Scientist: How can a small helical binder grip a surface that mixes greasy side chains with exposed backbone, whose polar groups need partners once water leaves? The target is a bacterial MaoC family dehydratase.

Target sequence: MKATRIKVFSDEDIRKFAEVSGDTNAIHLDDEYAAKSRFGKRIVHGMLTASVVSAILGIDFPGLGTVYLSQSLQFKAPVFIGDQITAQVELIKYREERRIATFRTTCTNQDGVLVLDGEAVVLVPEG

Starting binder: SREEMMRQLRAINADFERKKAGLWKEFEAAGRTNKAFHILYEKVIVASAEKGRQDAAVEKKYQ

The predicted pose of the binder on its target:
């Protein structure tokens, strides 16, 4: 079993992320530009997709008090507006002496396609 | 109503957080070992899956 969250990204989500991050690339925001692209339509920012992993780690497990130390990311496939993304973390190891946990972090779409793969290293909350 | 749905979802979340806190206390009592952390992880996932089912039932009730 693995910790999961499901997110469907909307146009509003993309516009908010572009505003907050400054990533206003037309591939995310402009239908005409995206229609001419290799993707054929607008894509969700890879970093916005990845952010759902952060919600699992920060809220679900290990949760409050977790400190993110590192995150690797590989963007395996595009994410489109309306895709149902399942973010998942799987515990790989825990080094008790330093309170460091390592998780494999993945996102898959409604068709079971792996869209994001990576590894999170976090500092586990103290007692 | 949306307000009542949110109240029920908040109650479900509060119960989940209490259960997680108890599981974290068990982890502490076990000495925060590697083995105890894996057990903690598995138990929290089971509790999280149950919360997910409860959330879905509430959301469906207020469709």
């Amino acid at each position: 079993m693995k910790a999961t969250r499901i997110k469907v990204f909307s146009d509003e989500d993309i516009r908010k992320f572009a505003e907050v991050s400054g990533d206003t690339n037309a591939i995310h925001l402009d239908d005409e530009y995206a229609a001419k692209s290799r993707f054929g339509k607008r894509i969700v920012h890879g970093m916005l997709t990845a952010s759902v992993v952060s919600a699992i780690l920060g809220i679900d497990f290990p949760g409050l008090g977790t400190v993110y130390l590192s995150q690797s990311l590989q963007f395996k496939a595009p994410v489109f507006i309306g895709d149902q993304i399942t973010a998942q973390v799987e515990l790989i190891k825990y080094r008790e002496e330093r309170r460091i946990a390592t998780f494999r972090t993945t996102c898959t779409n409604q068709d079971g396609v792996l869209v994001l793969d990576g590894e999170a290293v976090v500092l586990v909350p103290e007692g | 109503s949306r307000e009542e749905m949110m109240r029920q979802l908040r109650a479900i979340n509060a119960d989940f957080e209490r259960k997680k806190a108890g599981l974290w206390k068990e982890f502490e009592a076990a000495g925060r070992t590697n083995k105890a952390f894996h057990i903690l992880y598995e138990k929290v996932i089971v509790a999280s899956a149950e919360k997910g089912r409860q959330d879905a039932a509430v959301e469906k009730k207020y469709q």

Colleague: We can compare binder substitutions against the best design so far, the baseline. All structures and outcomes here are computed predictions, plausible but untested.

Scientist: Take Lys20→Ser/Phe27→Ile/Thr33→Lys. Lys20 hydrogen-bonds to the backbone of target Ile59 and Asp60, Phe27 meets target Tyr94, and Thr33 grazes the surface.

Colleague: This ranks far lower, with no reliable placement. Serine is probably too short for those bonds, though any of the three could contribute.

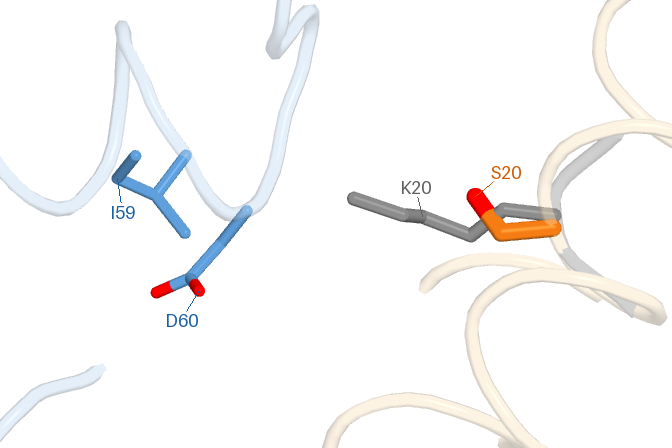
Lys20→Ser beside target Ile59 and Asp60, with the old side chain gray, the new orange and target residues blue. Dashes in these pictures mark polar contacts in a single prediction; the description keeps to bonds found in a majority of the models.

Scientist: What about Lys20→Arg/Glu28→Arg/Tyr41→Phe? Glu28 skims the target's C-terminus; Tyr41, on the second helix, bonds to target backbone beside Phe61, Leu91 and Phe103.

Colleague: The combination is predicted to be beneficial and becomes the baseline. Arg20 keeps the backbone bonds, Arg28 reaches target Gly127, and Phe41 packs without hydrogen bonding. Arginine may suit the acidic terminus, but its share isn't isolated.

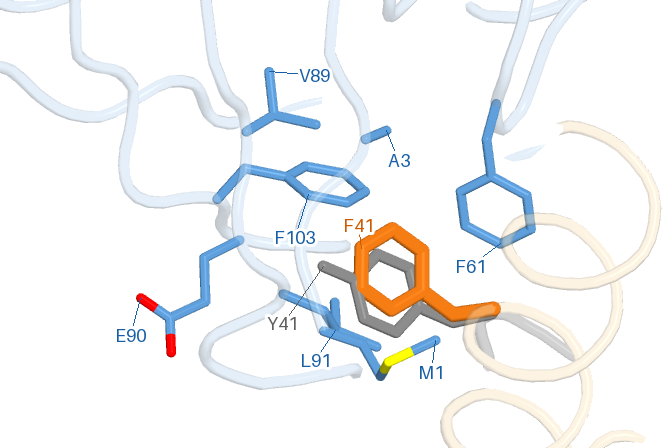
Tyr41→Phe among target Phe61, Leu91 and Phe103.

Scientist: And Phe37→Arg? That ring lies against target Phe61, Leu91, Tyr94, Ala101 and Val124.

Colleague: It is predicted to destabilize the complex greatly. The binder shifts, and Arg37 forms hydrogen bonds but approaches target Arg99. Those bonds apparently cannot offset lost hydrophobic packing and charge repulsion.

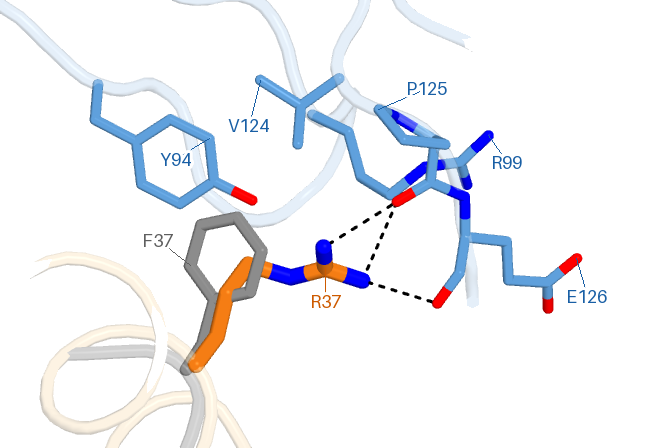
Phe37→Arg near target Tyr94, Arg99 and Glu126.

Scientist: Leu40 rests on target Phe61. What does Leu40→Lys do?

Colleague: It ranks much lower, and no dependable pose emerges. Burying a charge against that ring is probably costly.

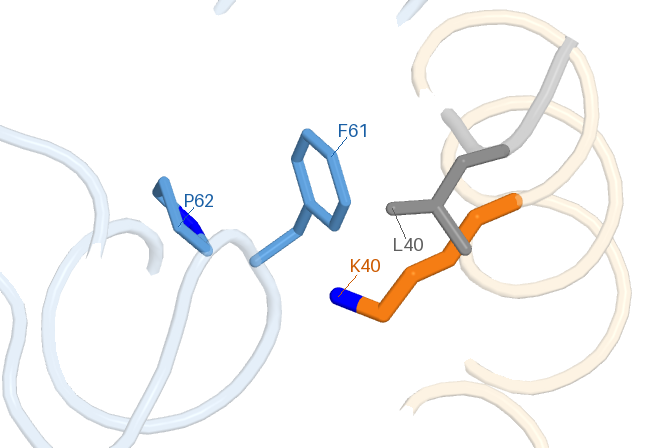
Leu40→Lys beside target Phe61 and Pro62.

Scientist: Consider Phe27→Leu/Leu40→Lys/Ile45→Gln, where Ile45 covers the target's first three residues.

Colleague: The prediction is strongly deleterious, with the pose unresolved. Lys40 alone has a similar effect, so we learn little about the others.

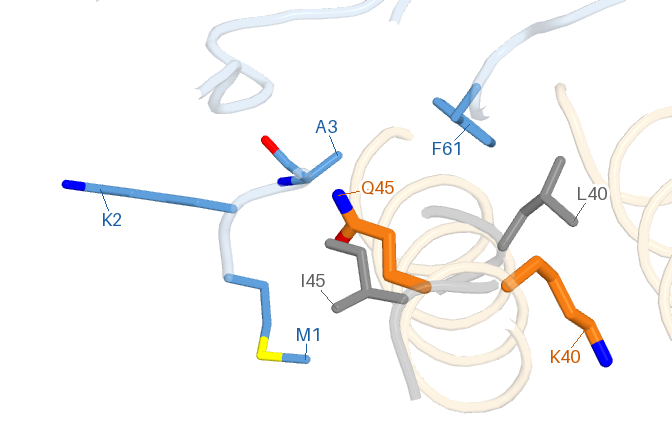
Ile45→Gln/Leu40→Lys near target Met1, Lys2, Ala3 and Phe61.

Scientist: How about Arg28→Gln/Thr33→Phe/Val44→Tyr? Arg28 touches target Gly127, Thr33 sits in the binder's loop, and Val44 contacts target Phe61.

Colleague: That trial ranks far lower and yields no trustworthy arrangement. The added rings may crowd the interface.

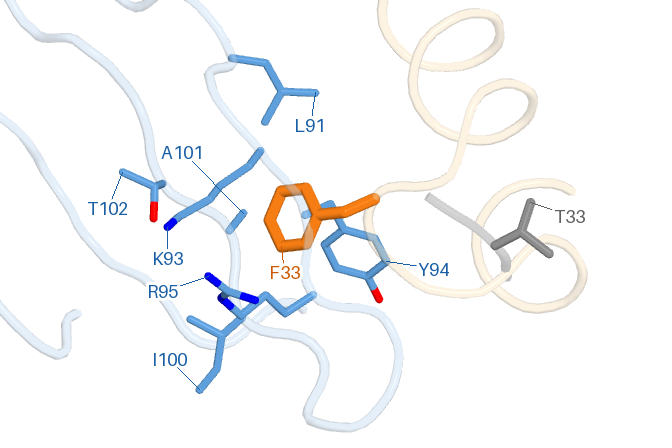
Thr33→Phe near target Lys93, Tyr94 and Arg95.

Scientist: And Phe41→Leu? The ring touches target Met1, Lys2, Phe61, Leu91 and Phe103.

Colleague: It is predicted to be deleterious. Leucine retains only target Phe61 and Leu91, suggesting that hydrophobicity needs a ring's reach here.

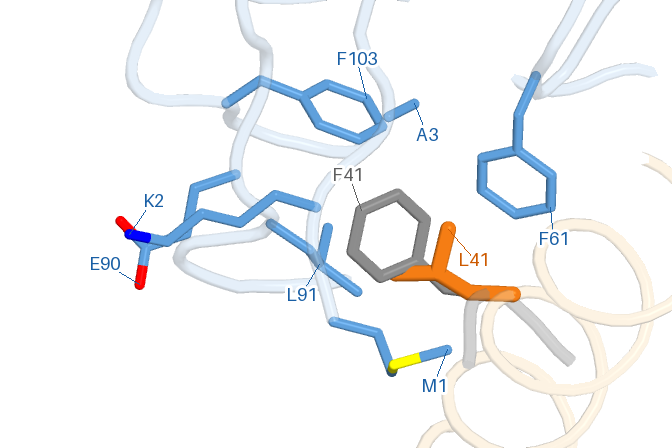
Phe41→Leu among target Met1, Phe61, Leu91 and Phe103.

Scientist: Trp24, on the first helix, spans target Pro62, Val124 and Gly127. What follows from Trp24→Asp?

Colleague: Severe destabilization is predicted, without a clear pose. A small carboxylate is presumably a poor cover for this nonpolar patch.

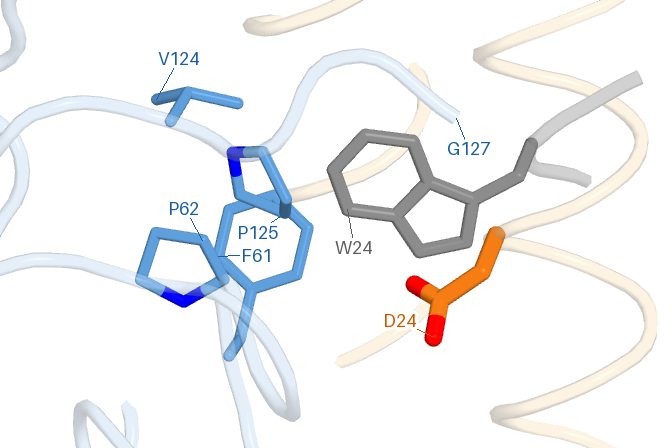
Trp24→Asp beside target Pro62, Val124 and Gly127.

Scientist: Take Arg20→Lys/Phe41→Tyr/Ser48→Leu. Two restore starting residues, while Ser48 has no lasting target contact.

Colleague: This ranks higher and becomes the baseline, retaining Arg28. Leu48 reaches target Ala3 and Asp60, Tyr41 bonds to the backbone of target Leu91, and Lys20 preserves its predecessor's bonds. Extra packing plausibly helps, though the credit can't be divided.

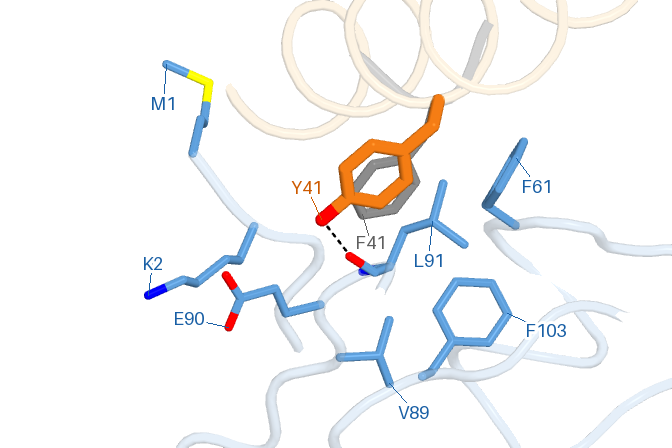
Phe41→Tyr among target Phe61, Glu90, Leu91 and Phe103.

Scientist: What about Ile45→Ala, against target Met1, Lys2 and Ala3?

Colleague: It is predicted to stabilize the complex greatly and is carried forward. Alanine touches the same residues, binder Ala49 reaches target Met1, and Tyr41 switches its backbone bonding to target Ala3 and Val89. Less bulk probably lets the helix settle against the target's N-terminus.

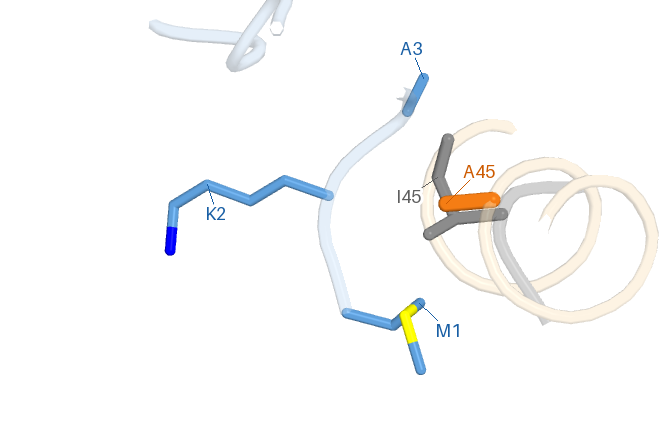
Ile45→Ala against target Met1, Lys2 and Ala3.

Scientist: And Phe37→Ser, in the cluster around target Leu91 and Tyr94?

Colleague: It ranks far lower, with no credible docking. Serine and arginine both fare poorly, which points to the missing ring as the common cause.

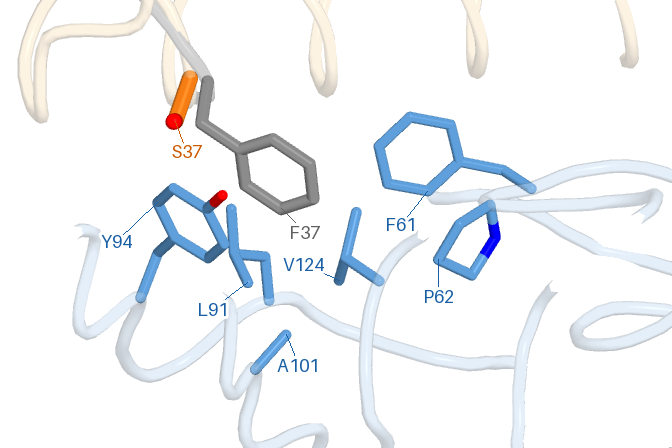
Phe37→Ser near target Phe61, Leu91 and Tyr94.

Scientist: Consider Phe27→His/Tyr41→Asn/Ala45→Met. Phe27 now only brushes target Tyr94, while Tyr41 and Ala45 both engage target Ala3.

Colleague: Together they are predicted to be strongly deleterious. Asn41 loses the backbone bonds and target Phe103, and His27 has no stable contact. Met45 additionally reaches target Phe61, but may bring back crowding.

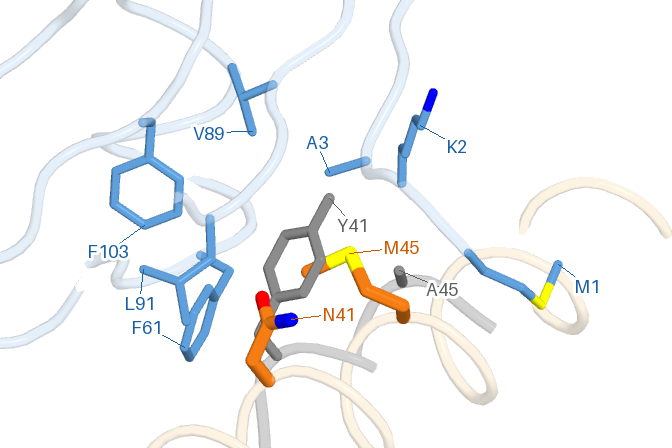
Tyr41→Asn/Ala45→Met near target Ala3, Phe61 and Leu91.

Scientist: What of Arg32→Gly/Asn34→Ser/Tyr41→Phe? All three bond to the target: Arg32 to Glu126, Asn34 to Glu96, and Tyr41 to Ala3 and Val89.

Colleague: The variant ranks lower. Ser34 adds a bond to target Tyr94 and Phe41 packs broadly, but the bonds lost at binder positions 32 and 41 may matter more.

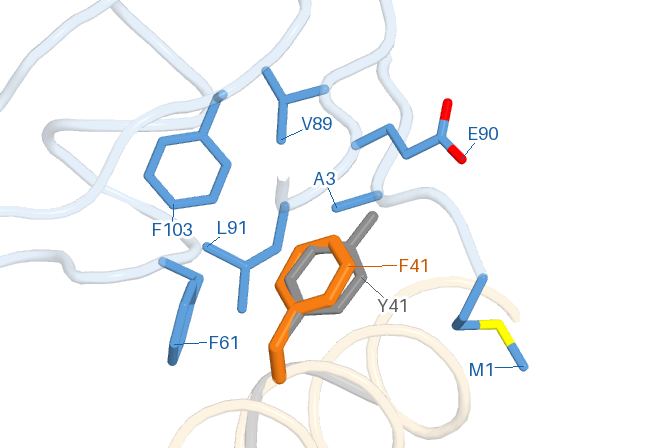
Tyr41→Phe beside target Ala3, Val89 and Leu91.

Scientist: And Phe16→Tyr/Phe37→Tyr/Leu48→Val? Phe16 grazes target Asp60, Phe37 fills the hydrophobic cluster, and Leu48 touches target Ala3 and Asp60.

Colleague: Marked destabilization is predicted. Tyr16 bonds to target Asp60, but Tyr37 loses target Ala101 and Val48 loses target Ala3. A hydroxyl may fit that cluster poorly, though it isn't tested alone.

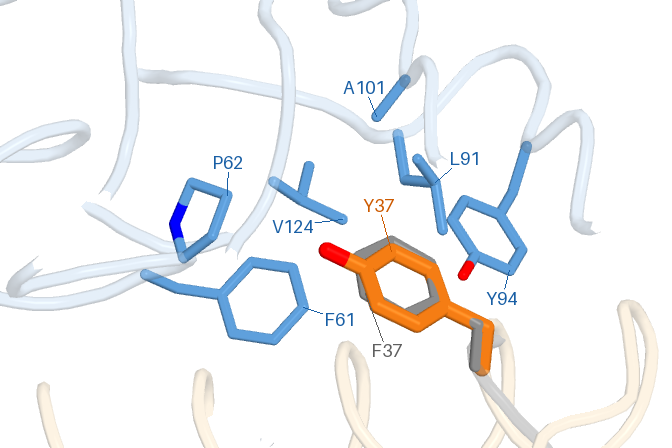
Phe37→Tyr among target Leu91, Tyr94 and Ala101.

Scientist: How does Arg28→Glu/Asn34→Glu/Tyr41→Phe fare? Arg28 now bonds to the backbone of target Gly127; the other two bond as before.

Colleague: It ranks below the baseline. Glu34 keeps its main-chain bond, but Glu28 scarcely reaches the target and Phe41 lacks tyrosine's bonds. Added negative charge may also be unwelcome near target Glu96 and Glu126.

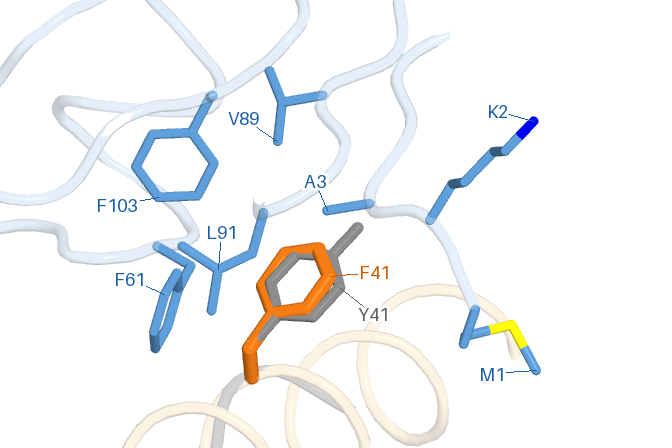
Tyr41→Phe near target Ala3, Phe61 and Val89.

Scientist: Take Trp24→Leu/Phe37→Val/Ala45→Trp. Both original rings touch target Val124, and Ala45 faces the target's N-terminus.

Colleague: This is predicted to be highly deleterious, leaving the placement uncertain. It probably removes useful packing while adding bulk where room is scarce.

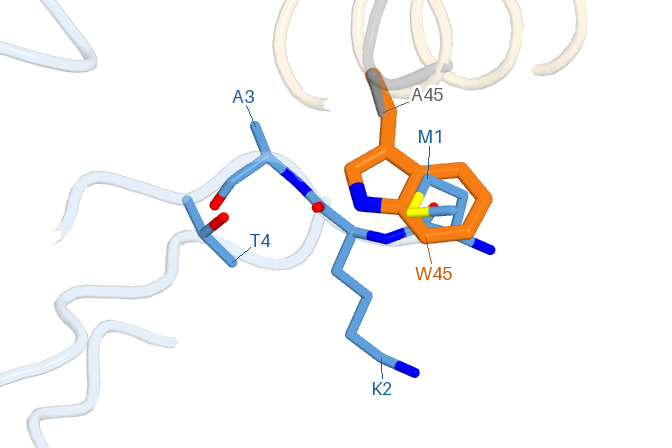
Ala45→Trp beside target Met1 through Thr4.

Scientist: What about Phe16→His/Arg32→His/Ala45→Arg? These positions lie by target Asp60, Glu126 and Met1, respectively.

Colleague: It ranks much lower. His16 makes no persistent contact, His32 still bonds to target Glu126, and Arg45 bonds to target Met1. However, binder positions 41 and 45 both lose target Ala3, perhaps because arginine obstructs close approach.

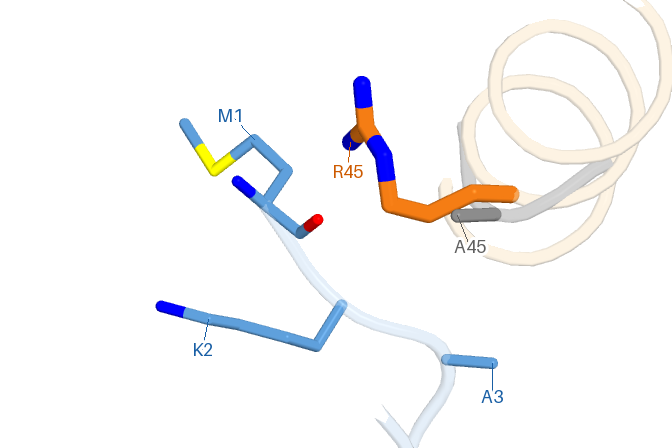
Ala45→Arg beside target Met1, Lys2 and Ala3.

Scientist: And His38→Phe/Tyr41→His/Asp55→Ser? His38 and Tyr41 touch target Leu91; Asp55 has no regular target partner.

Colleague: The set is predicted to destabilize the complex. Phe38 gains target Ile92, while His41 moves its bonding to target Leu91 and loses target Phe103. The smaller ring may underfill the site.

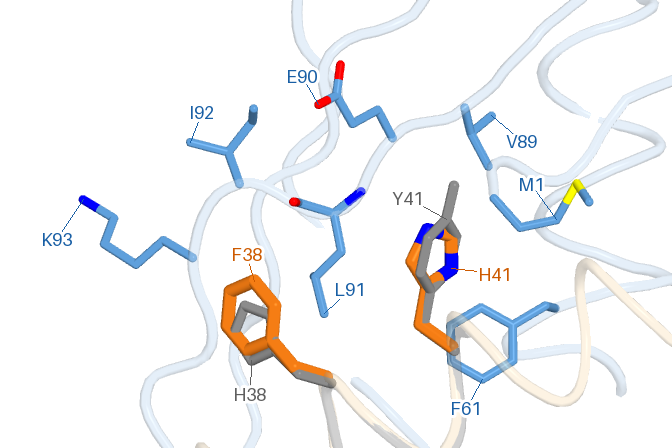
Tyr41→His/His38→Phe near target Val89, Leu91 and Ile92.

Scientist: Consider Lys20→Glu/Tyr41→Phe/Val46→Glu. Lys20 and Tyr41 bond to target backbone, and Val46 leans on target Met1.

Colleague: It ranks far lower, with no convincing pose. Glutamate cannot donate lysine's hydrogen bonds and may repel target Asp60, although the other substitutions could contribute.

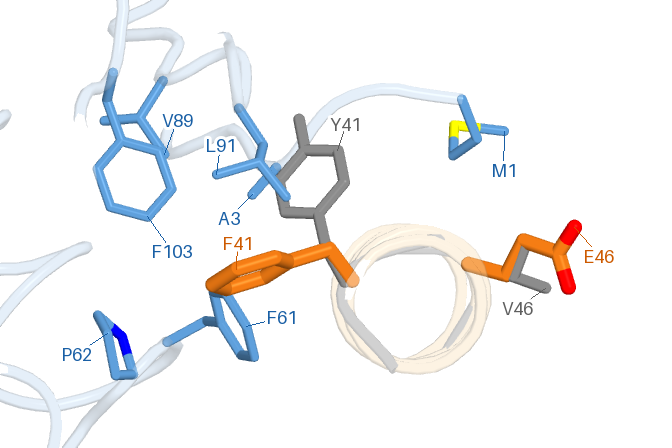
Tyr41→Phe/Val46→Glu near target Met1, Phe61 and Leu91.

Scientist: Which design ranks highest overall?

Colleague: The one carrying Glu28→Arg/Ile45→Ala/Ser48→Leu, which ranks far above the start and has a confidently predicted interface.

Its sequence: SREEMMRQLRAINADFERKKAGLWKEFRAAGRTNKAFHILYEKVAVALAEKGRQDAAVEKKYQ

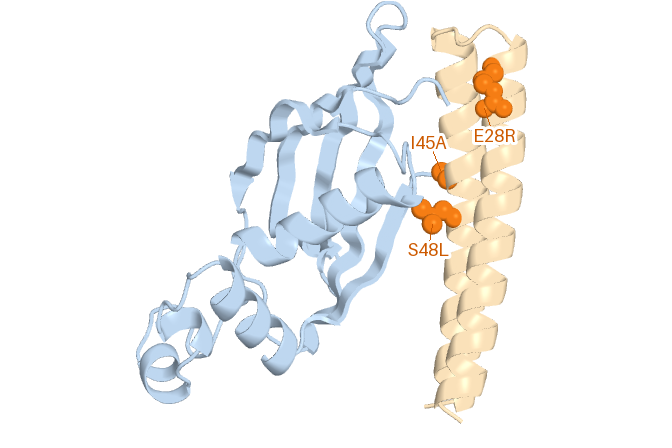
The final complex, with the target pale blue, the binder pale orange and side chains differing from the start as orange spheres.

Scientist: So what does this target want from a binder?

Colleague: The predictions favor a hydrophobic core of Trp24, Phe37 and Leu40 over the patch formed by target Phe61, Pro62, Leu91 and Val124. At binder position 41 they favor a large aromatic ring, probably tyrosine, whose hydroxyl can pair with exposed backbone. Position 45 is best kept small, with alanine giving the clearest single gain.

Around that core, they lean toward positively charged hydrogen-bond donors at binder positions 20 and 28 and leucine at 48, though this evidence comes only from combined substitutions. They disfavor charge in the core, shrinking its rings, and bulk against the target's N-terminus, even when a substitution adds a hydrogen bond.